The site on this PPOX class F420-dependent oxidoreductase from Chloroflexota posed a mixed chemical problem. Its strands offered nonpolar side chains interspersed with hydroxyls, amides and histidines, while charged residues lay around the edges. A binder had to cover the greasy surface without stranding polar groups away from water.

Target sequence: MPLPLPEAARALLNKPAAHALVVTTNKDGSPHATLVWVEERDGAVTFNTATGRRKWFNMRRNPHILVSVQDPDAPRTYAVFEGDAVMSEEGANDQINRLSKKYTGRESYGGFNDRERRVSVRLDLSRITGMGPWIVK

Starting 71-residue minibinder: MADDPTERRRRFLSSLQALRPTVQELVREKFGDEIGPANTEEIERFMAETLASLAQRLLGIPASSIQFEVD

Co-folded model of the target and the binder:
């Protein structure tokens, strides 16, 4: 059973300037980081990617990832969400449009193209760490 | 020495996370009162490039380990 998100973690995830680092594992075992838009949806940490991206291949091979969210209003405060990525194309176009509105104010994501399909990623949360009120002791 | 991918990810992230307050400070210095949705893409590019640069210069982390495409 995934861990529930504390209220403070939900609040952080919903901030429009809160950017996440997603850390996945390359085929050779080395780590790889990307910066992503993030949101809380239905009690889970979620983000969006596309088919063919390095993190998409990495998560297919090893779904255990880290999602680190910096608090834009408190620079020394951050949450690290750890768990298994669950990828789905269902609703992924709607999600990236929602994220576009959250971060840029644009109703439609400008990056749709014929070479990629959008992929929504939900985190089956197993651990929260970092510095802030979301740390469960 | 563990080759555990989970611990490697945790250590790698800890190193990058330590740089993020400095990156945030540099964003505020560069963009100041212009921070907002209208220039989000420019800010995001600056954040990623700055984080990758500091990670490489201060920690020896290869630039190829940090890719910047904000989805």
């Amino acid at each position: 059973m995934p861990l529930p998100l504390p209220e403070a973690a939900r609040a952080l995830l919903n901030k429009p300037a809160a950017h996440a680092l997603v850390v996945t594992t390359n085929k050779d075992g080395s780590p790889h980081a990307t910066l992503v838009w993030v949101e809380e949806r239905d009690g889970a940490v979620t983000f969006n990617t596309a088919t063919g991206r390095r993190k998409w291949f990495n998560m297919r091979r090893n779904p255990h990832i880290l999602v680190s969210v910096q608090d834009p209003d408190a620079p020394r405060t951050y949450a690290v969400f750890e768990g298994d990525a669950v990828m789905s194309e269902e609703g992924a176009n709607d999600q990236i449009n929602r994220l576009s509105k959250k971060y840029t104010g644009r109703e439609s994501y400008g990056g749709f193209n014929d070479r990629e399909r959008r992929v929504s990623v939900r985190l089956d949360l197993s651990r929260i760490t970092g510095m802030g009120p979301w740390i469960v002791k | 020495m563990a080759d555990d991918p989970t611990e490697r990810r945790r250590r790698f992230l800890s190193s990058l996370q330590a740089l993020r307050p400095t990156v945030q400070e540099l964003v505020r210095e560069k963009f100041g009162d212009e921070i907002g949705p209208a220039n989000t893409e420019e800010i995001e590019r600056f954040m990623a490039e700055t984080l990758a640069s500091l990670a490489q210069r201060l920690l020896g982390i290869p630039a190829s380990s940090i890719q910047f495409e904000v989805d």

The binder laid its first helix across the strands, its second helix near target H19, L35 and W37, and its tail alongside target A33. All structures and binding effects here were computed, and none was measured. Each step applied a few changes to the best design so far, called the parent.

## Step 1: The loop and tail

P37A, S64A and E69D were predicted to leave binding essentially unchanged, so the parent stayed. Alanine at binder position 37 still rested against target T104, and position 64 still only grazed target H32. The shorter D69 kept the salt bridge to target R53 and added one to K55, suggesting that either acid could serve this basic patch.

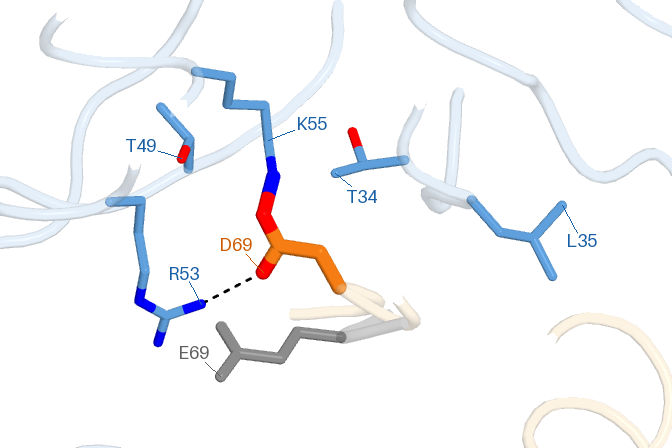
E69D beside target T34, R53 and K55, with the old side chain gray, the new one orange and target residues blue. Throughout, dashed lines are the polar contacts of just the one model drawn; only those that persist from model to model count as bonds in the text.

## Step 2: One change in each helix

Together, P21L and L51H were predicted to impair binding and were discarded. The new leucine in the first helix reached target R76 as well as P75. In the second helix, however, histidine scarcely met target L21, which L51 had covered, and binder L13 lost touch with it too. A polar ring may have been a poor cover for this nonpolar spot.

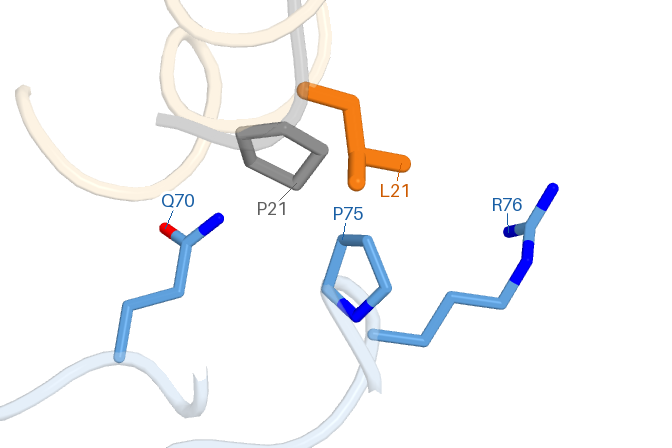
P21L with target Q70, P75 and R76.

## Step 3: Along the first helix

R8T, F12M and Q17F were predicted to impair binding severely, and none was kept. Threonine lost the hydrogen bond from binder R8 to the backbone of target G29, and methionine touched target V23 and P31 but no longer A33. F17 lay against target R76 and Y78 but could not replace the glutamine's hydrogen bonds to S68 and Q70. Binder R20 also lost its bond to the target S68 backbone, so disruption of this polar cluster plausibly contributed.

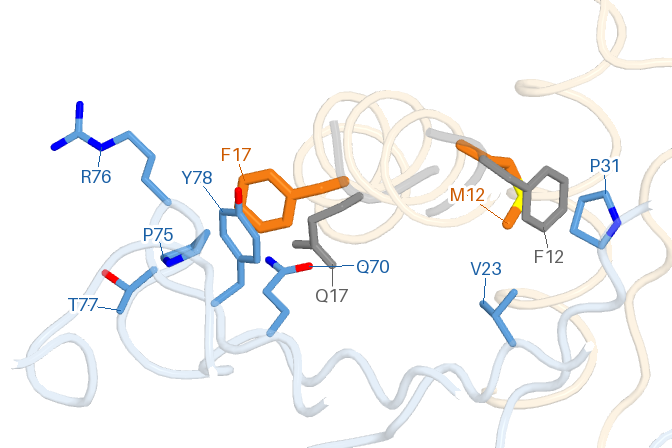
Q17F and F12M with target V23, P31, Q70, R76 and Y78.

## Step 4: Either end of the second helix

A large impairment of binding was predicted for P37A with L51Q, and the parent remained. The variant could not be placed reliably on the target. Binder P37 had contacted target T104, and binder L51 had contacted target L21. Since P37A was tolerated in step 1, the polar amide at position 51 was the likelier cause.

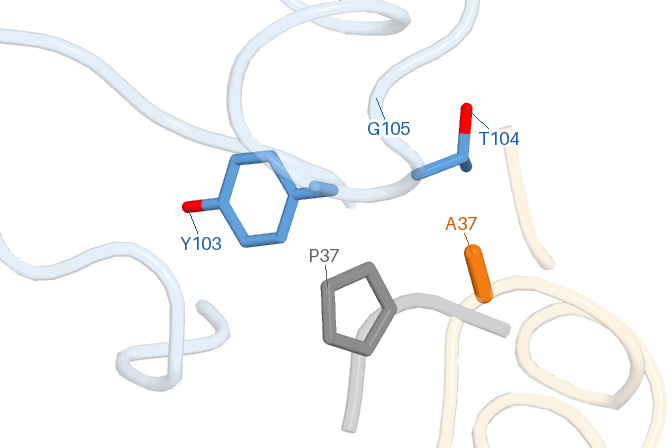
P37A with target Y103, T104 and G105.

## Step 5: Positions 24 and 68

Q24L and F68Y were predicted to improve binding, and this variant became the parent. Binder Q24 had hydrogen-bonded to target Q70 and the P72 backbone. Leucine gave up those bonds but stayed against target P72 and P75, whose rings suit a nonpolar neighbor. Nearby, the backbone of binder R20 gained a bond to target Q70, and binder P21 reached target R76.

In the tail, Y68 lost the phenylalanine's contact with target L35, and binder E69 now paired with target K55 instead of R53. A better fit along the proline-bearing loop was one possible explanation, but neither change was tested alone.

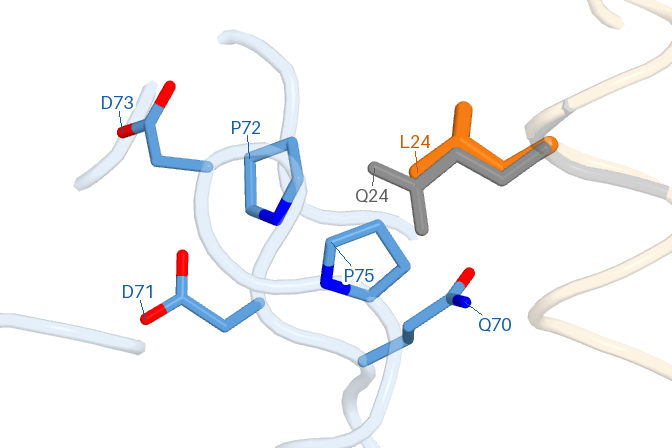
Q24L with target Q70, P72 and P75.

## Step 6: Moving a charge

The pair L16D and E69L was predicted to impair binding greatly and was rejected. No dependable bound structure emerged. Aspartate put a charge where binder L16 had met target L21, while leucine removed the acid that had paired with target K55. Either mismatch could have been costly.

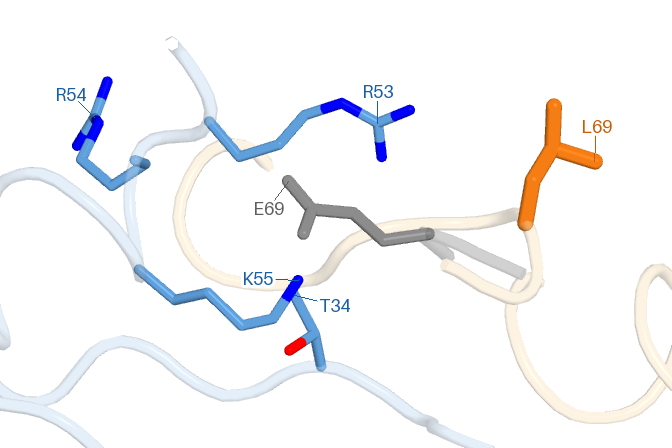
E69L with target T34, R53, R54 and K55.

## Step 7: The middle of the first helix

With F12Q and L13E, binding was predicted to be badly impaired, so the parent stayed. The variant's position on the target was uncertain. Binder F12 had covered target V23, P31, H32 and A33, and binder L13 had sat among target V23, L66, S68 and V80. Burying an amide and a carboxylate on this largely nonpolar surface would probably cost hydration with little in return.

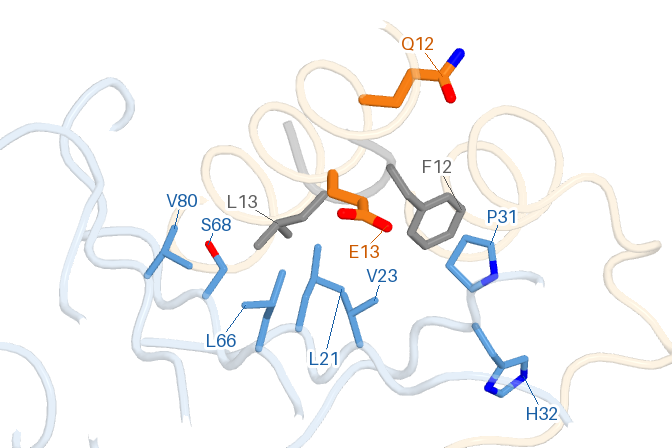
L13E and F12Q, with the variant laid onto the parent's pose, near target V23, P31, L66 and V80.

## Step 8: Two leucines and a serine

L13F, L51E and S64A were predicted to impair binding sharply and were dropped. The bulkier F13 reached target Y78 but left V23, and neighboring binder Q17 traded its hydrogen bond with target S68 for one with Q70. E51 made no lasting contact where leucine had met target L21. S64A had been tolerated before and still only brushed target H32, which pointed to the leucine replacements.

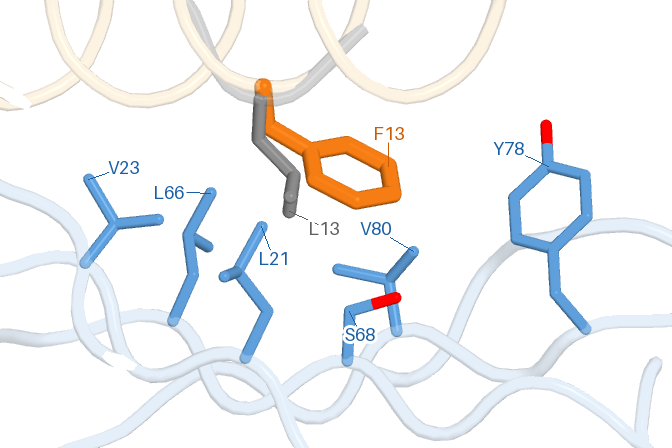
L13F with target L21, V23, L66, S68, Y78 and V80.

## Step 9: A ring and a charge reversal

L24F with E44K was predicted to make little difference to binding, and the parent was retained. F24 met the same target prolines as leucine had. K44 lost the glutamate's hydrogen bonds to target H19 and W37, but lay along H19 and L35 and bonded to the L35 backbone. Binder E69 also regained its salt bridge to target R53, so gains may have offset losses.

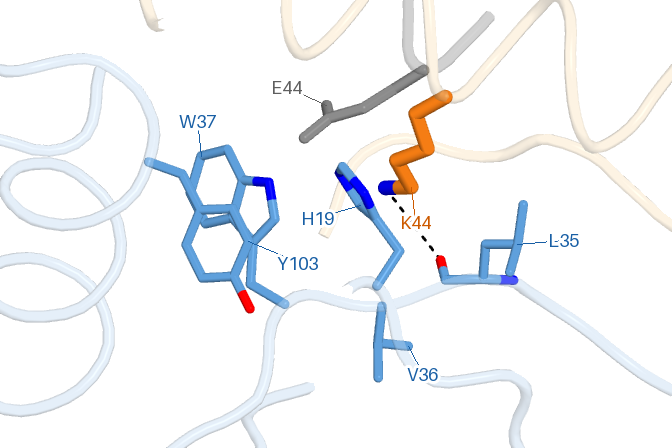
E44K with target H19, L35 and W37.

## Step 10: Two alanines

No appreciable shift in binding was predicted for R9A and S65A, which were not adopted. Binder R9 had stretched over target V23, T24, H64 and L66 and hydrogen-bonded to T25 and the H64 backbone. Alanine gave up nearly all of this, although binder T6 and R10 picked up target H64 and L66, respectively, perhaps compensating. A65 preserved the bond to target A33, which ran between backbones and needed no serine hydroxyl.

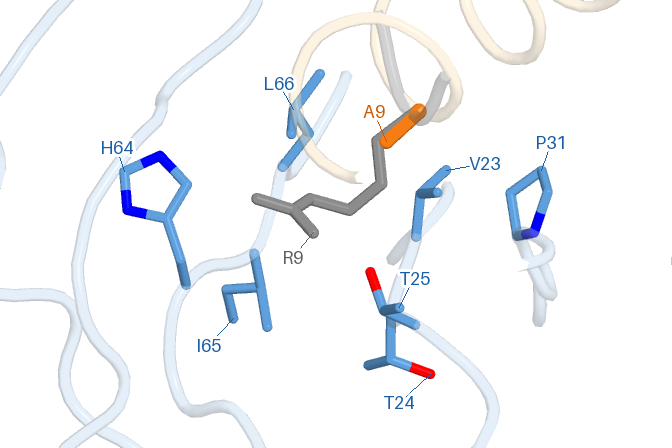
R9A with target V23, T24, T25, H64 and L66.

## Step 11: The first helix and the tail

R10K, L13I and E69L were predicted to impair binding heavily and were set aside. None of the new residues held a stable target contact. The salt bridges from binder R10 to target E82 and from binder E69 to target K55 disappeared, as did the nonpolar contacts at position 13. Isoleucine branches closer to the backbone than leucine and may have fitted poorly, but the cause could not be isolated.

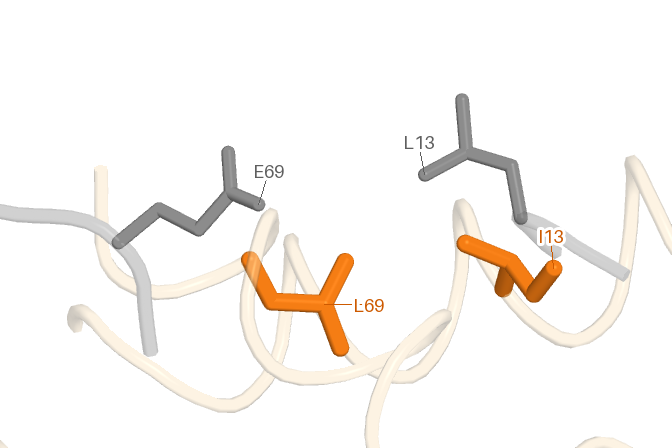
L13I and E69L, with the parent laid onto the new pose and no target residue close enough to be drawn.

## Step 12: Positions 21, 44 and 69

The combination of P21N, E44R and E69F was predicted to impair binding markedly, leaving the parent in place. N21 exchanged the proline's contacts with target P75 and R76 for a hydrogen bond to Q70. R44 lay against target H19, L35 and W37 without the glutamate's hydrogen bonds, and F69 touched target K55 but could not pair with its charge. Binder L13 and L16 also lost target V23 and L21, respectively, suggesting that the first helix sat less snugly.

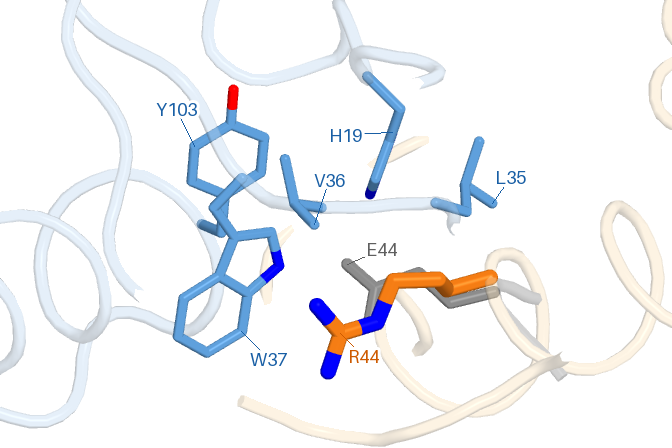
E44R with target H19, L35 and W37.

## Step 13: Positions 35, 48 and 71

I35Y, A48V and D71Q were predicted to improve binding, and all were carried forward in a new parent. Binder position 35 had no consistent target contact before or after. Valine at 48 rested on target L35, which alanine had only skimmed, and binder E44 and M47 joined it there.

Binder D71, despite salt bridges in the starting design, had barely reached target Y109 in the outgoing parent. Glutamine settled against target V36 and W37 and hydrogen-bonded to the backbones of L35 and W37, while its own backbone bonded to target R53, Y109 and R118. An amide can both donate and accept hydrogen bonds, which suits exposed backbone. Tail anchoring and fuller coverage of target L35 could both have helped.

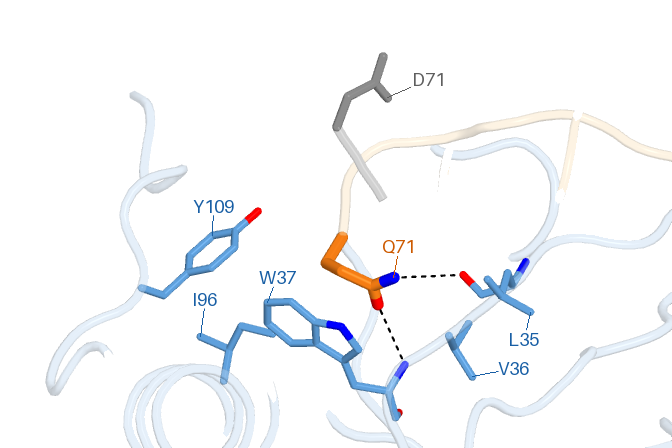
D71Q, with the previous parent laid onto the new pose, near target L35, V36, W37 and Y109.

## Step 14: Neighboring arginines

Binding was predicted to stay about level with R8Q, R9A and S65A, so the parent stood. Q8 lost the hydrogen bond to the target G29 backbone, and A9 again shed the arginine's contacts, while A65 kept its backbone bond to target A33. Both arginines appeared dispensable, perhaps because exposed hydrogen bonds gain little over bonds to water.

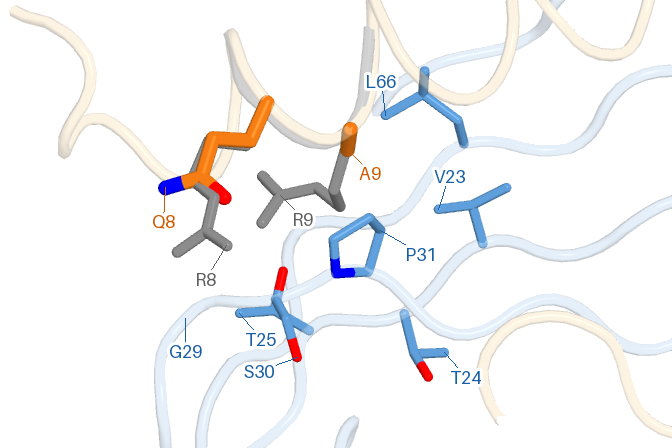
R9A and R8Q with target V23, T25, G29, P31 and L66.

## Step 15: Two threonines

T6L and T40A were predicted to neither improve nor impair binding noticeably, and were not kept. Binder position 6 remained at the fringe of target H64 and E82. A40 still touched target T104 but lost W37 and the hydrogen bond to the Y103 backbone, interactions that seemed to matter little.

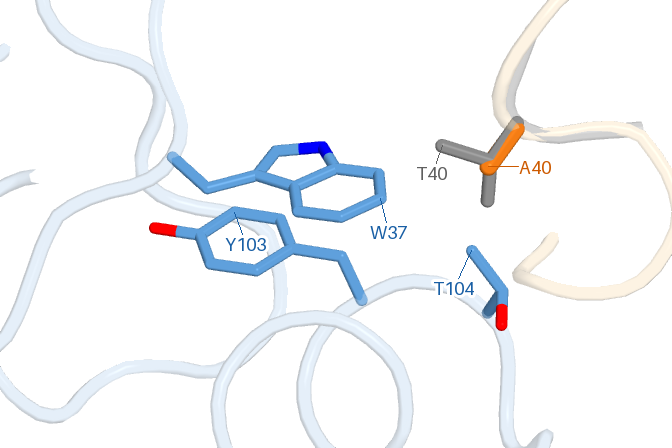
T40A with target W37, Y103 and T104.

## Step 16: Shorter side chains

For R9A, F12L and R28K, predicted binding was much the same, and the parent was unchanged. A9 made only glancing contact, and lysine preserved the bond from binder position 28 to the target P72 backbone. L12 kept target P31 while losing V23 and A33, so an aromatic ring did not appear essential there.

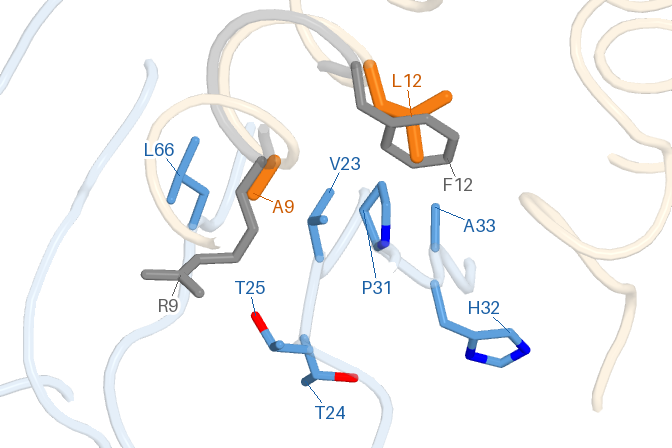
R9A and F12L with target V23, T25, P31, A33 and L66.

## Step 17: A proline and two glutamates

P5T, E44Q and E69W were predicted to impair binding greatly and were rejected. Binder position 5 remained marginal, and Q44 kept its hydrogen bond to target H19 while losing the one to W37. Tryptophan forfeited the salt bridges to target R53 and K55, and binder Q71 lost its bond to the target L35 backbone. Because even lysine had been tolerated at 44, the missing acid at 69 was the stronger suspect.

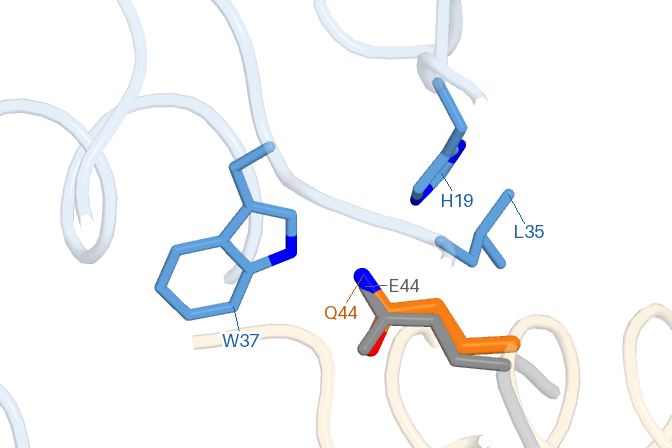
E44Q with target H19, L35 and W37.

## What the predictions favored

The best design came from step 13. It carried Q24L, I35Y, A48V, F68Y and D71Q, had a confidently modelled interface, and was predicted to bind far better than the start.

Final sequence: MADDPTERRRRFLSSLQALRPTVLELVREKFGDEYGPANTEEIERFMVETLASLAQRLLGIPASSIQYEVQ

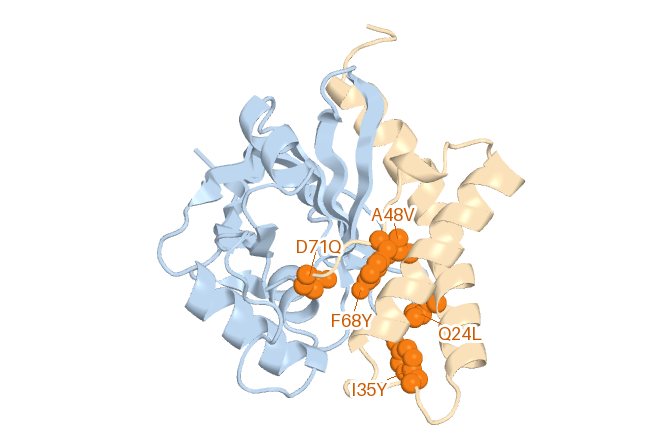
The final complex, with the target pale blue, the binder pale orange and side chains that differ from the start shown as orange spheres.

Because changes came in groups, preferences at single positions remained inferences. The predictions favored a nonpolar center, with binder L13 on target V23, L66 and V80, binder L16 and L51 on target L21, and phenylalanine or leucine at 12 by target P31. They also favored designs with a nonpolar residue at 24 beside target P75 and valine at 48 on target L35.

Around that center, the favored designs kept binder Q17 and R20 hydrogen-bonded near target S68 and Q70, an acid at 69 facing target R53 and K55, and, in the best case, glutamine at 71 against the target backbone. Binder positions 6, 8, 9, 40, 64 and 65 were forgiving. The changes to avoid were those seen only in variants predicted to bind worse, chiefly polar or charged residues at 13, 16 or 51, reshaping L13, and replacing the acid at 69 with a hydrophobic side chain.